Student: The target is the Tat pathway signal sequence domain protein from Alphaproteobacteria.

Target sequence: MPLKRLLTALTLICLPLTAAAETGPLRVELNKTEEIEGGGCRAFFLFRNQTGKSFEGFEMSLAILDGQGVIDRLLSIDAAPLPVQRTTLKLFEIPEINCSNISEILLHDITSCQPQNEDQTDCFPILELGSRAAAPLVK

Starting binder sequence: NNHSSNENAEITFTLTDEEILEIIEKYFAPGGDQDELKRYLRENLGFSDAEVDVFMEFMESLYEEYAEELAAQ

Backbone model:
Amino acid sequence: MPLKRLLTALTLICLPLTAAAETGPLRVELNKTEEIEGGGCRAFFLFRNQTGKSFEGFEMSLAILDGQGVIDRLLSIDAAPLPVQRTTLKLFEIPEINCSNISEILLHDITSCQPQNEDQTDCFPILELGSRAAAPLVK
Amino acid sequence: NNHSSNENAEITFTLTDEEILEIIEKYFAPGGDQDELKRYLRENLGFSDAEVDVFMEFMESLYEEYAEELAAQ
């Protein structure tokens, strides 16, 4: 049994496969909308943090487009904290617009993304967006 | 008109995948006792009526997603 073959195999196995640590995405889903009696739209968001990191800061800027495709307003949403390997459920109310008059929600910026024990980073590229509501959530 | 108002989530819950599946299987699958879950949330975890309602709606949506994923296998 050649001892050198075993050592070579162990060396290859010990080489780190860290050149792009297999981190998953941060999934943001518009799961549901619900009309508010008297006006407004209740939006149910799911954040599935599959990145391998916890985020103690996470702020998104959303553009709400009305039924004519015109930006109705911008909302700054603080969704932190987003613990590692967890699903976070957040409810936000969008005032003064019916859900039926929202044609699209555009997540156009992540204005703060603070991984735990790290400097601010750009999280826009790791986002995967989805919608189970009538209005799409896009970036 | 602007984002200076720093809107925070009105109601927030954070669950593991294991907790989600456990709640779905125990309370949302056929024969589940959802009134027991509502009582537990209210009495043991101190949820307000609004928080209970939102939680149950979220879990129902997650159950629908889970059922769709099973059907797609």

Tutor: All the structures and binding effects here are computed predictions, not laboratory measurements.

Student: With the starting binder as the reference, what does N6D/V54L do?

Tutor: It is predicted to weaken binding, so the reference stays. Binder N6, in the first strand, has no consistent contact with the target, while V54, in the third helix, rests against target F44 and L91. The variant cannot be placed reliably on the target. The longer leucine may crowd that hydrophobic patch, but the effects of the two replacements cannot be separated.

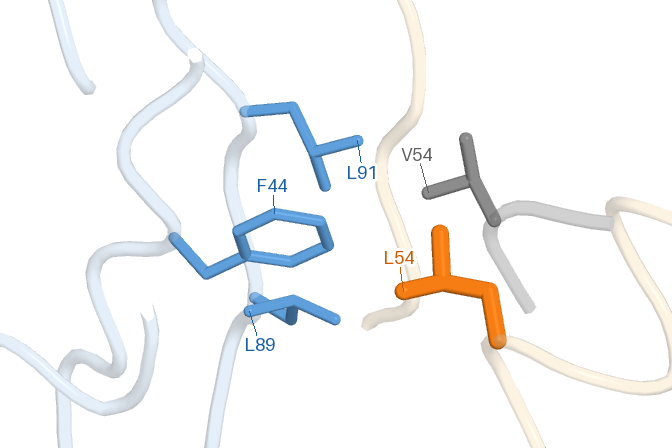
V54L beside target F44, L89 and L91, with the old side chain in gray, the new one in orange and the target's residues in blue. Throughout, dashed lines are the polar contacts of just the one model drawn; some don't hold up in repeat predictions, and the text doesn't count them.

Student: What about A9G?

Tutor: Predicted binding is stronger, and this variant becomes the reference. Binder A9, in the second strand, only grazes target L91 and F92, and glycine grazes L91 alone. Elsewhere, binder D17 gains a hydrogen bond to target T87. Glycine's freer backbone might let the strand settle differently, though the local contacts do not explain the gain.

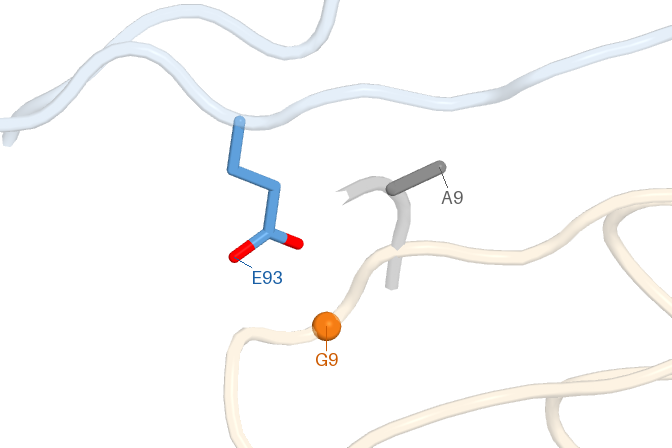
A9G near target E93, with the old binder laid onto the new pose.

Student: How does N8Q/F58Q fare?

Tutor: It is predicted to be very harmful and is not kept. Binder N8 is a loop residue without a steady partner, but F58, in the third helix, sits against target F44, L46, L89 and K90. No dependable complex emerges for the variant. Trading an aromatic ring for a polar amide on this largely hydrophobic surface is the likelier cause, although F58Q is not tested alone.

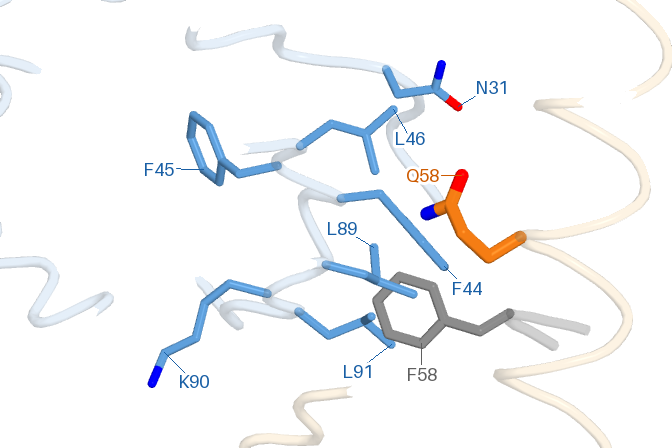
F58Q among target residues including F44, L46, L89 and K90.

Student: And T12Q?

Tutor: The modelled interaction gets much weaker, so threonine stays. From the binder's second strand, T12 makes a hydrogen bond to target K90, and with glutamine the binding position becomes uncertain. Glutamine can form hydrogen bonds too, so the difference may lie in threonine's short reach or its branched shape, which favors strands.

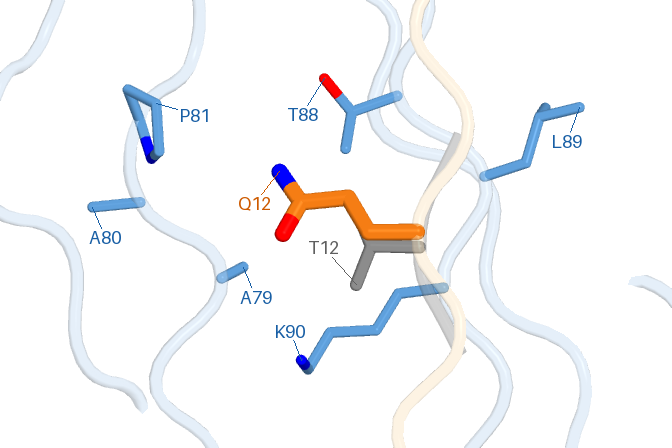
T12Q near target P81, T88 and K90, with the variant laid onto the earlier design's pose.

Student: What happens with T12E/F13W?

Tutor: Predicted binding is far weaker, and the pair is dropped. In the reference, binder T12 bonds to target K90, while binder F13 lies against target L89 and shares a backbone hydrogen bond with it. The variant finds no convincing placement, even though glutamate could in principle attract that lysine. Losing threonine may be enough, as T12Q suggests, so tryptophan's share is unclear.

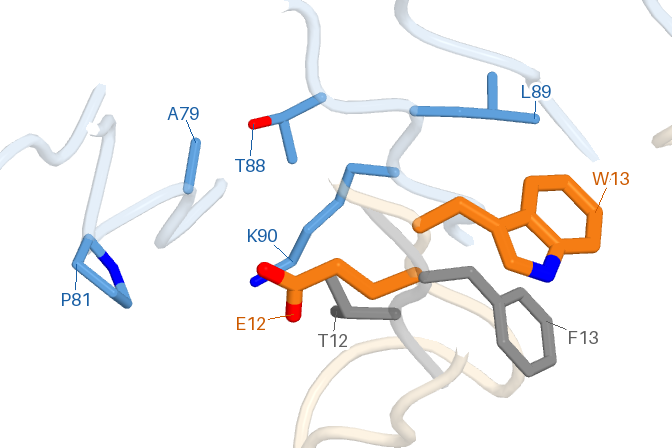
T12E/F13W beside target P81, T88, L89 and K90.

Student: What is the effect of I20V?

Tutor: It is predicted to weaken binding sharply, so isoleucine remains. Binder I20, in the first helix, touches target T87, and with valine the complex is no longer modelled reliably. Valine is just one carbon smaller. That carbon may fill space against the target or support the binder's own fold, but the single contact hardly explains so large a loss.

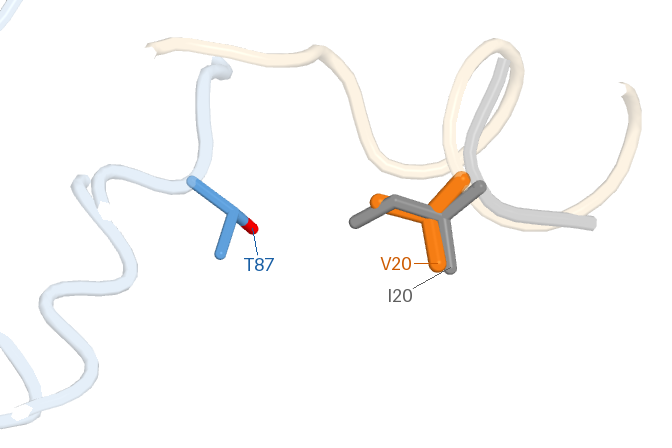
I20V next to target T87.

Student: How about E57R?

Tutor: It is predicted to be helpful and is carried into the reference. Binder E57, in the third helix, forms a salt bridge with target K32 but also lies near the negative charge of target E34. Arginine keeps the contact with target F44 and forms a salt bridge with E34, although it approaches the positive target R42. Relieving the repulsion between the two glutamates plausibly contributes to the gain.

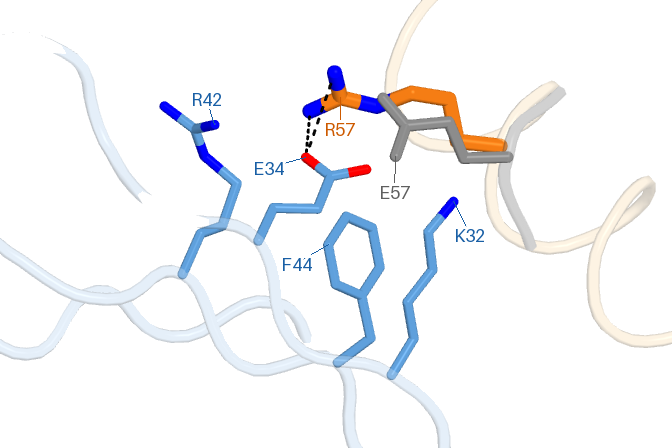
E57R among target K32, E34, R42 and F44.

Student: What does I11Y do?

Tutor: The modelled interaction gets much stronger, making this the new reference. Binder I11, in the second strand, holds target L91 through a backbone hydrogen bond. Tyrosine preserves that bond and also packs against L91. Its broad ring probably adds hydrophobic contact that reinforces the pairing between the two proteins' strands.

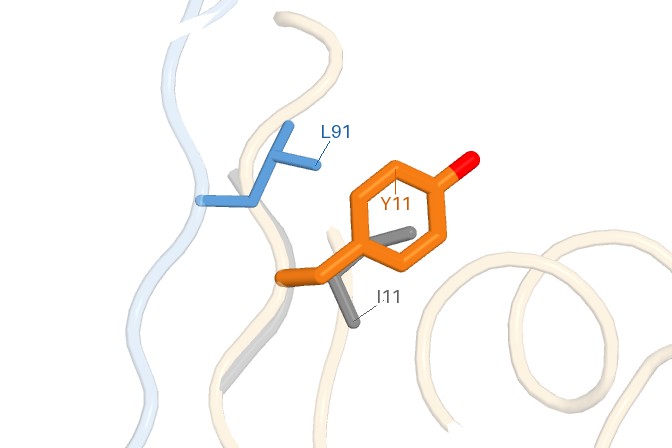
I11Y next to target L91.

Student: And T14I/S61L?

Tutor: Together they are predicted to strengthen binding, and both join the reference. In the binder's second strand, T14 touches target P83 and R86 and hydrogen-bonds to T88; isoleucine gives up the bond and packs against all three. In the third helix, S61 hydrogen-bonds to target N31, whereas leucine leans on target K32 and F44. Both exchange a polar bond for nonpolar contact, which may suit these surfaces, but neither can be credited alone.

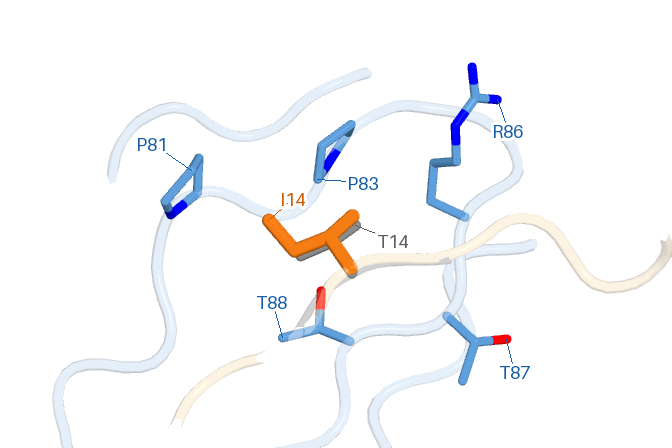
T14I beside target P83, R86 and T88.

Student: What comes of Y11R/F13W?

Tutor: The pair is predicted to be very harmful, and the reference stands. Binder Y11 and F13 meet target L91 and L89 respectively, through both packing and backbone bonds, while the variant has no trustworthy bound arrangement. Charged arginine may be a poor partner for leucine, and tryptophan may be too bulky. Both variants containing F13W fare badly, but each carries another replacement.

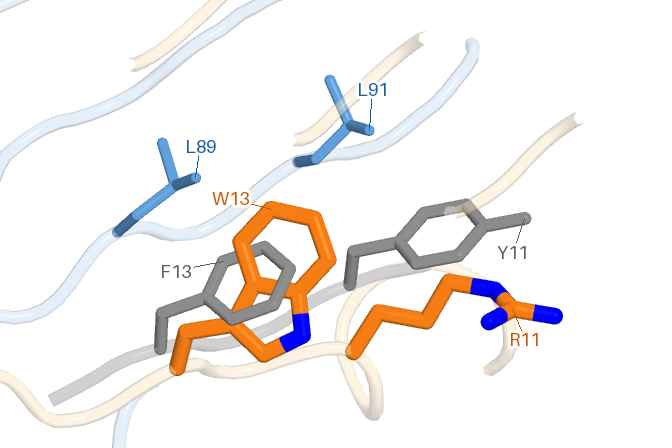
Y11R/F13W beside target L89 and L91.

Student: What about Y11D/F13S at the same positions?

Tutor: Predicted binding is much weaker, so both rings stay. Their contacts with target L91 and L89 give way to an uncertain placement. Aspartate and serine have the backbone groups needed for strand pairing, but their small polar side chains would probably leave the two leucines poorly covered. Which replacement matters more is unknown.

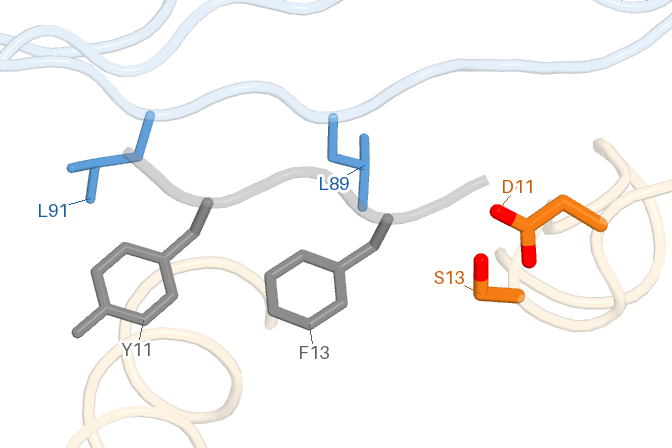
Y11D/F13S near target L89 and L91, with the variant laid onto the earlier design's pose.

Student: How does L15E compare with the reference?

Tutor: The modelled interaction gets far weaker, and leucine is retained. Binder L15 ends the second strand with a backbone hydrogen bond to target T87, and the glutamate variant cannot be positioned with confidence. That bond does not involve the side chain, so the loss may come from putting a charge where nonpolar bulk supports the strand.

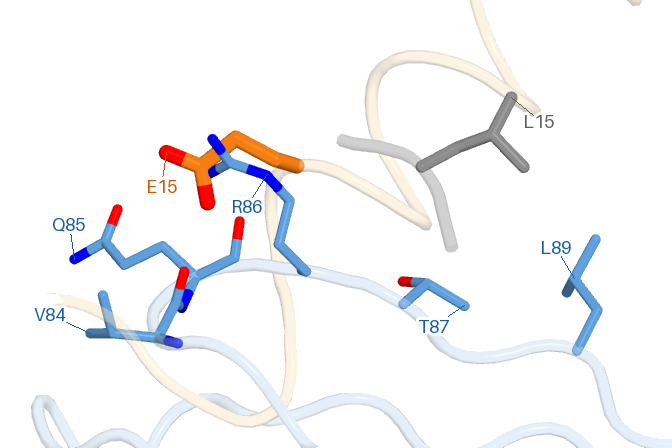
L15E near target R86, T87 and L89, with the variant laid onto the earlier design's pose.

Student: What happens with L61Y?

Tutor: It is predicted to be harmless but brings no clear gain, so the reference keeps leucine. Like binder L61, tyrosine contacts target K32 and F44, and it adds packing and a hydrogen bond with target E34. Among other shifts, binder E65 gains a hydrogen bond to target N31, while binder F58 loses touch with target L91. These changes may offset each other, or the packing both residues share may be what counts.

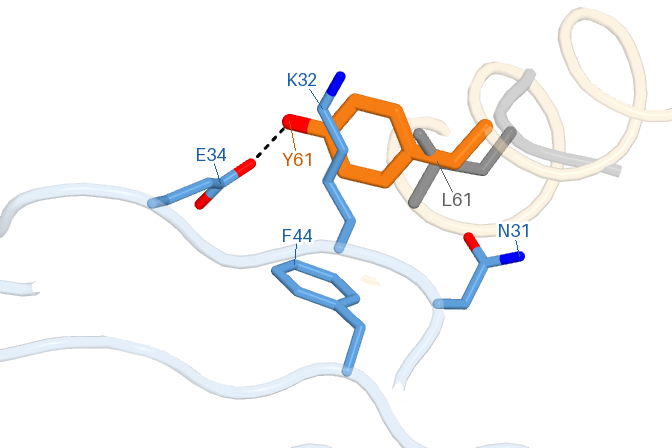
L61Y among target N31, K32, E34 and F44.

Student: And L15A?

Tutor: It is predicted to weaken binding greatly and is set aside. Alanine keeps leucine's backbone bond to target T87, and binder E65 even gains a salt bridge with target R132, so the contacts do not account for the loss. Since alanine is uncharged, charge cannot be the whole story at this position. Leucine's hydrophobic bulk may help hold the binder in its binding shape.

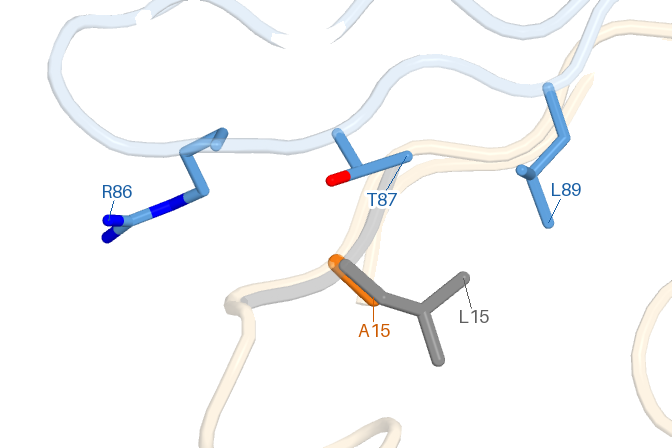
L15A beside target R86, T87 and L89.

Student: What is the effect of R57V?

Tutor: Predicted binding is about the same, and arginine stays. Valine still touches target F44, but loses both the salt bridge to target E34 and the unfavorable closeness to target K32. Binder E65 again gains a salt bridge with target R132. Arginine's own bridge therefore looks dispensable, which suggests that E57R helps mainly by removing the glutamate.

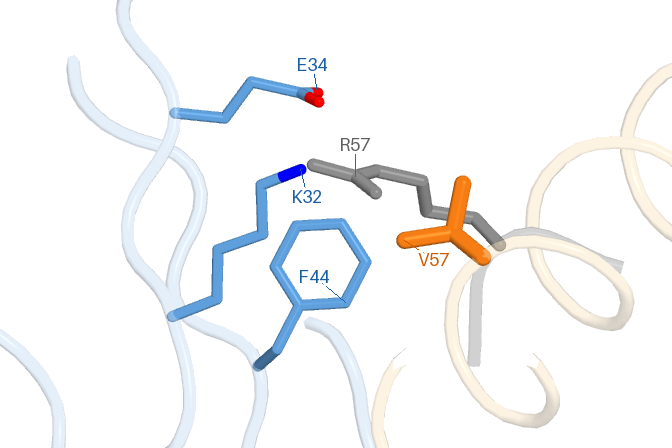
R57V beside target K32, E34 and F44.

Student: How does Y11L/L15D fare?

Tutor: It is predicted to be very harmful, leaving the reference unchanged. Binder Y11 and L15 pair with target L91 and T87, and no reliable complex is modelled once they are replaced. Aspartate at position 15 is a reasonable suspect, given the results for glutamate and alanine, but losing the tyrosine ring may contribute as well.

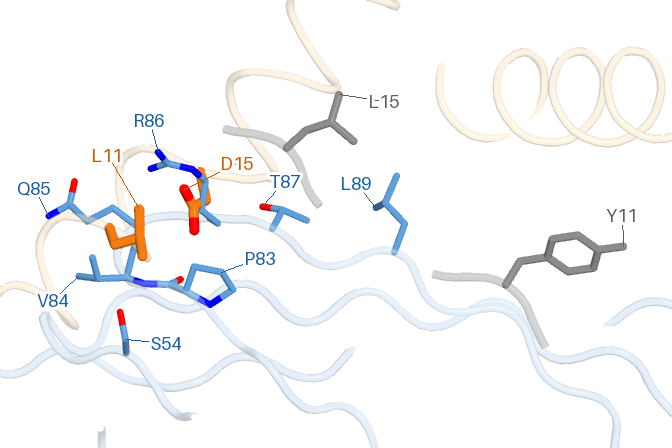
Y11L/L15D with target R86, T87 and L89, the variant laid onto the earlier design's pose.

Student: Which design is best overall?

Tutor: The one carrying A9G/I11Y/T14I/E57R/S61L, whose interface is modelled with confidence and whose predicted binding is much stronger than that of the starting binder.

Final sequence: NNHSSNENGEYTFILTDEEILEIIEKYFAPGGDQDELKRYLRENLGFSDAEVDVFMRFMELLYEEYAEELAAQ

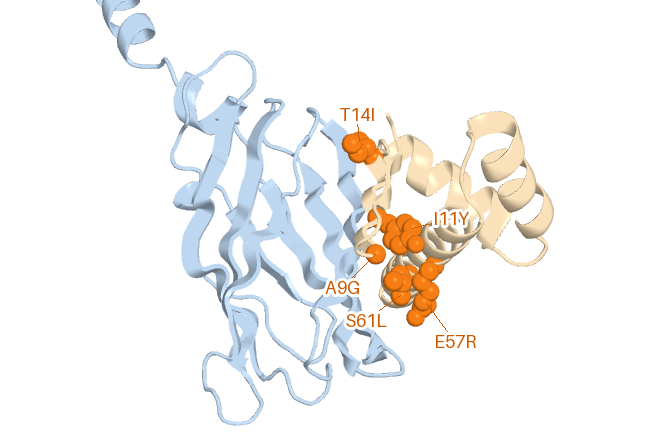
The whole final complex, with the target in pale blue, the binder in pale orange and the side chains that differ from the start as orange spheres.

Student: So what does this target want from a binder?

Tutor: The predictions favor a strand whose positions 11, 13 and 15 make backbone bonds to target L91, L89 and T87. They prefer tyrosine at binder position 11, threonine at 12 and leucine at 15, with glycine at 9 and isoleucine at 20 on either side. Phenylalanine at 13 and isoleucine at 14 add packing, though the evidence for them comes from paired replacements.

They also favor a helix covering target F44, L46, L89 and L91, with binder V54, F58 and L62 supplying hydrophobic contact. Binder position 61 accepts leucine or tyrosine, and 57 accepts arginine or valine. Farther along, binder E65 and E68 form salt bridges with target R48 and R132, although no variant tests their importance.

The predictions argue against glutamate at binder position 57, shorter side chains at 15 or 20, acids at 15 and glutamine at 12. Less certainly, they also disfavor polar or charged residues in place of the rings at 11, 13 and 58.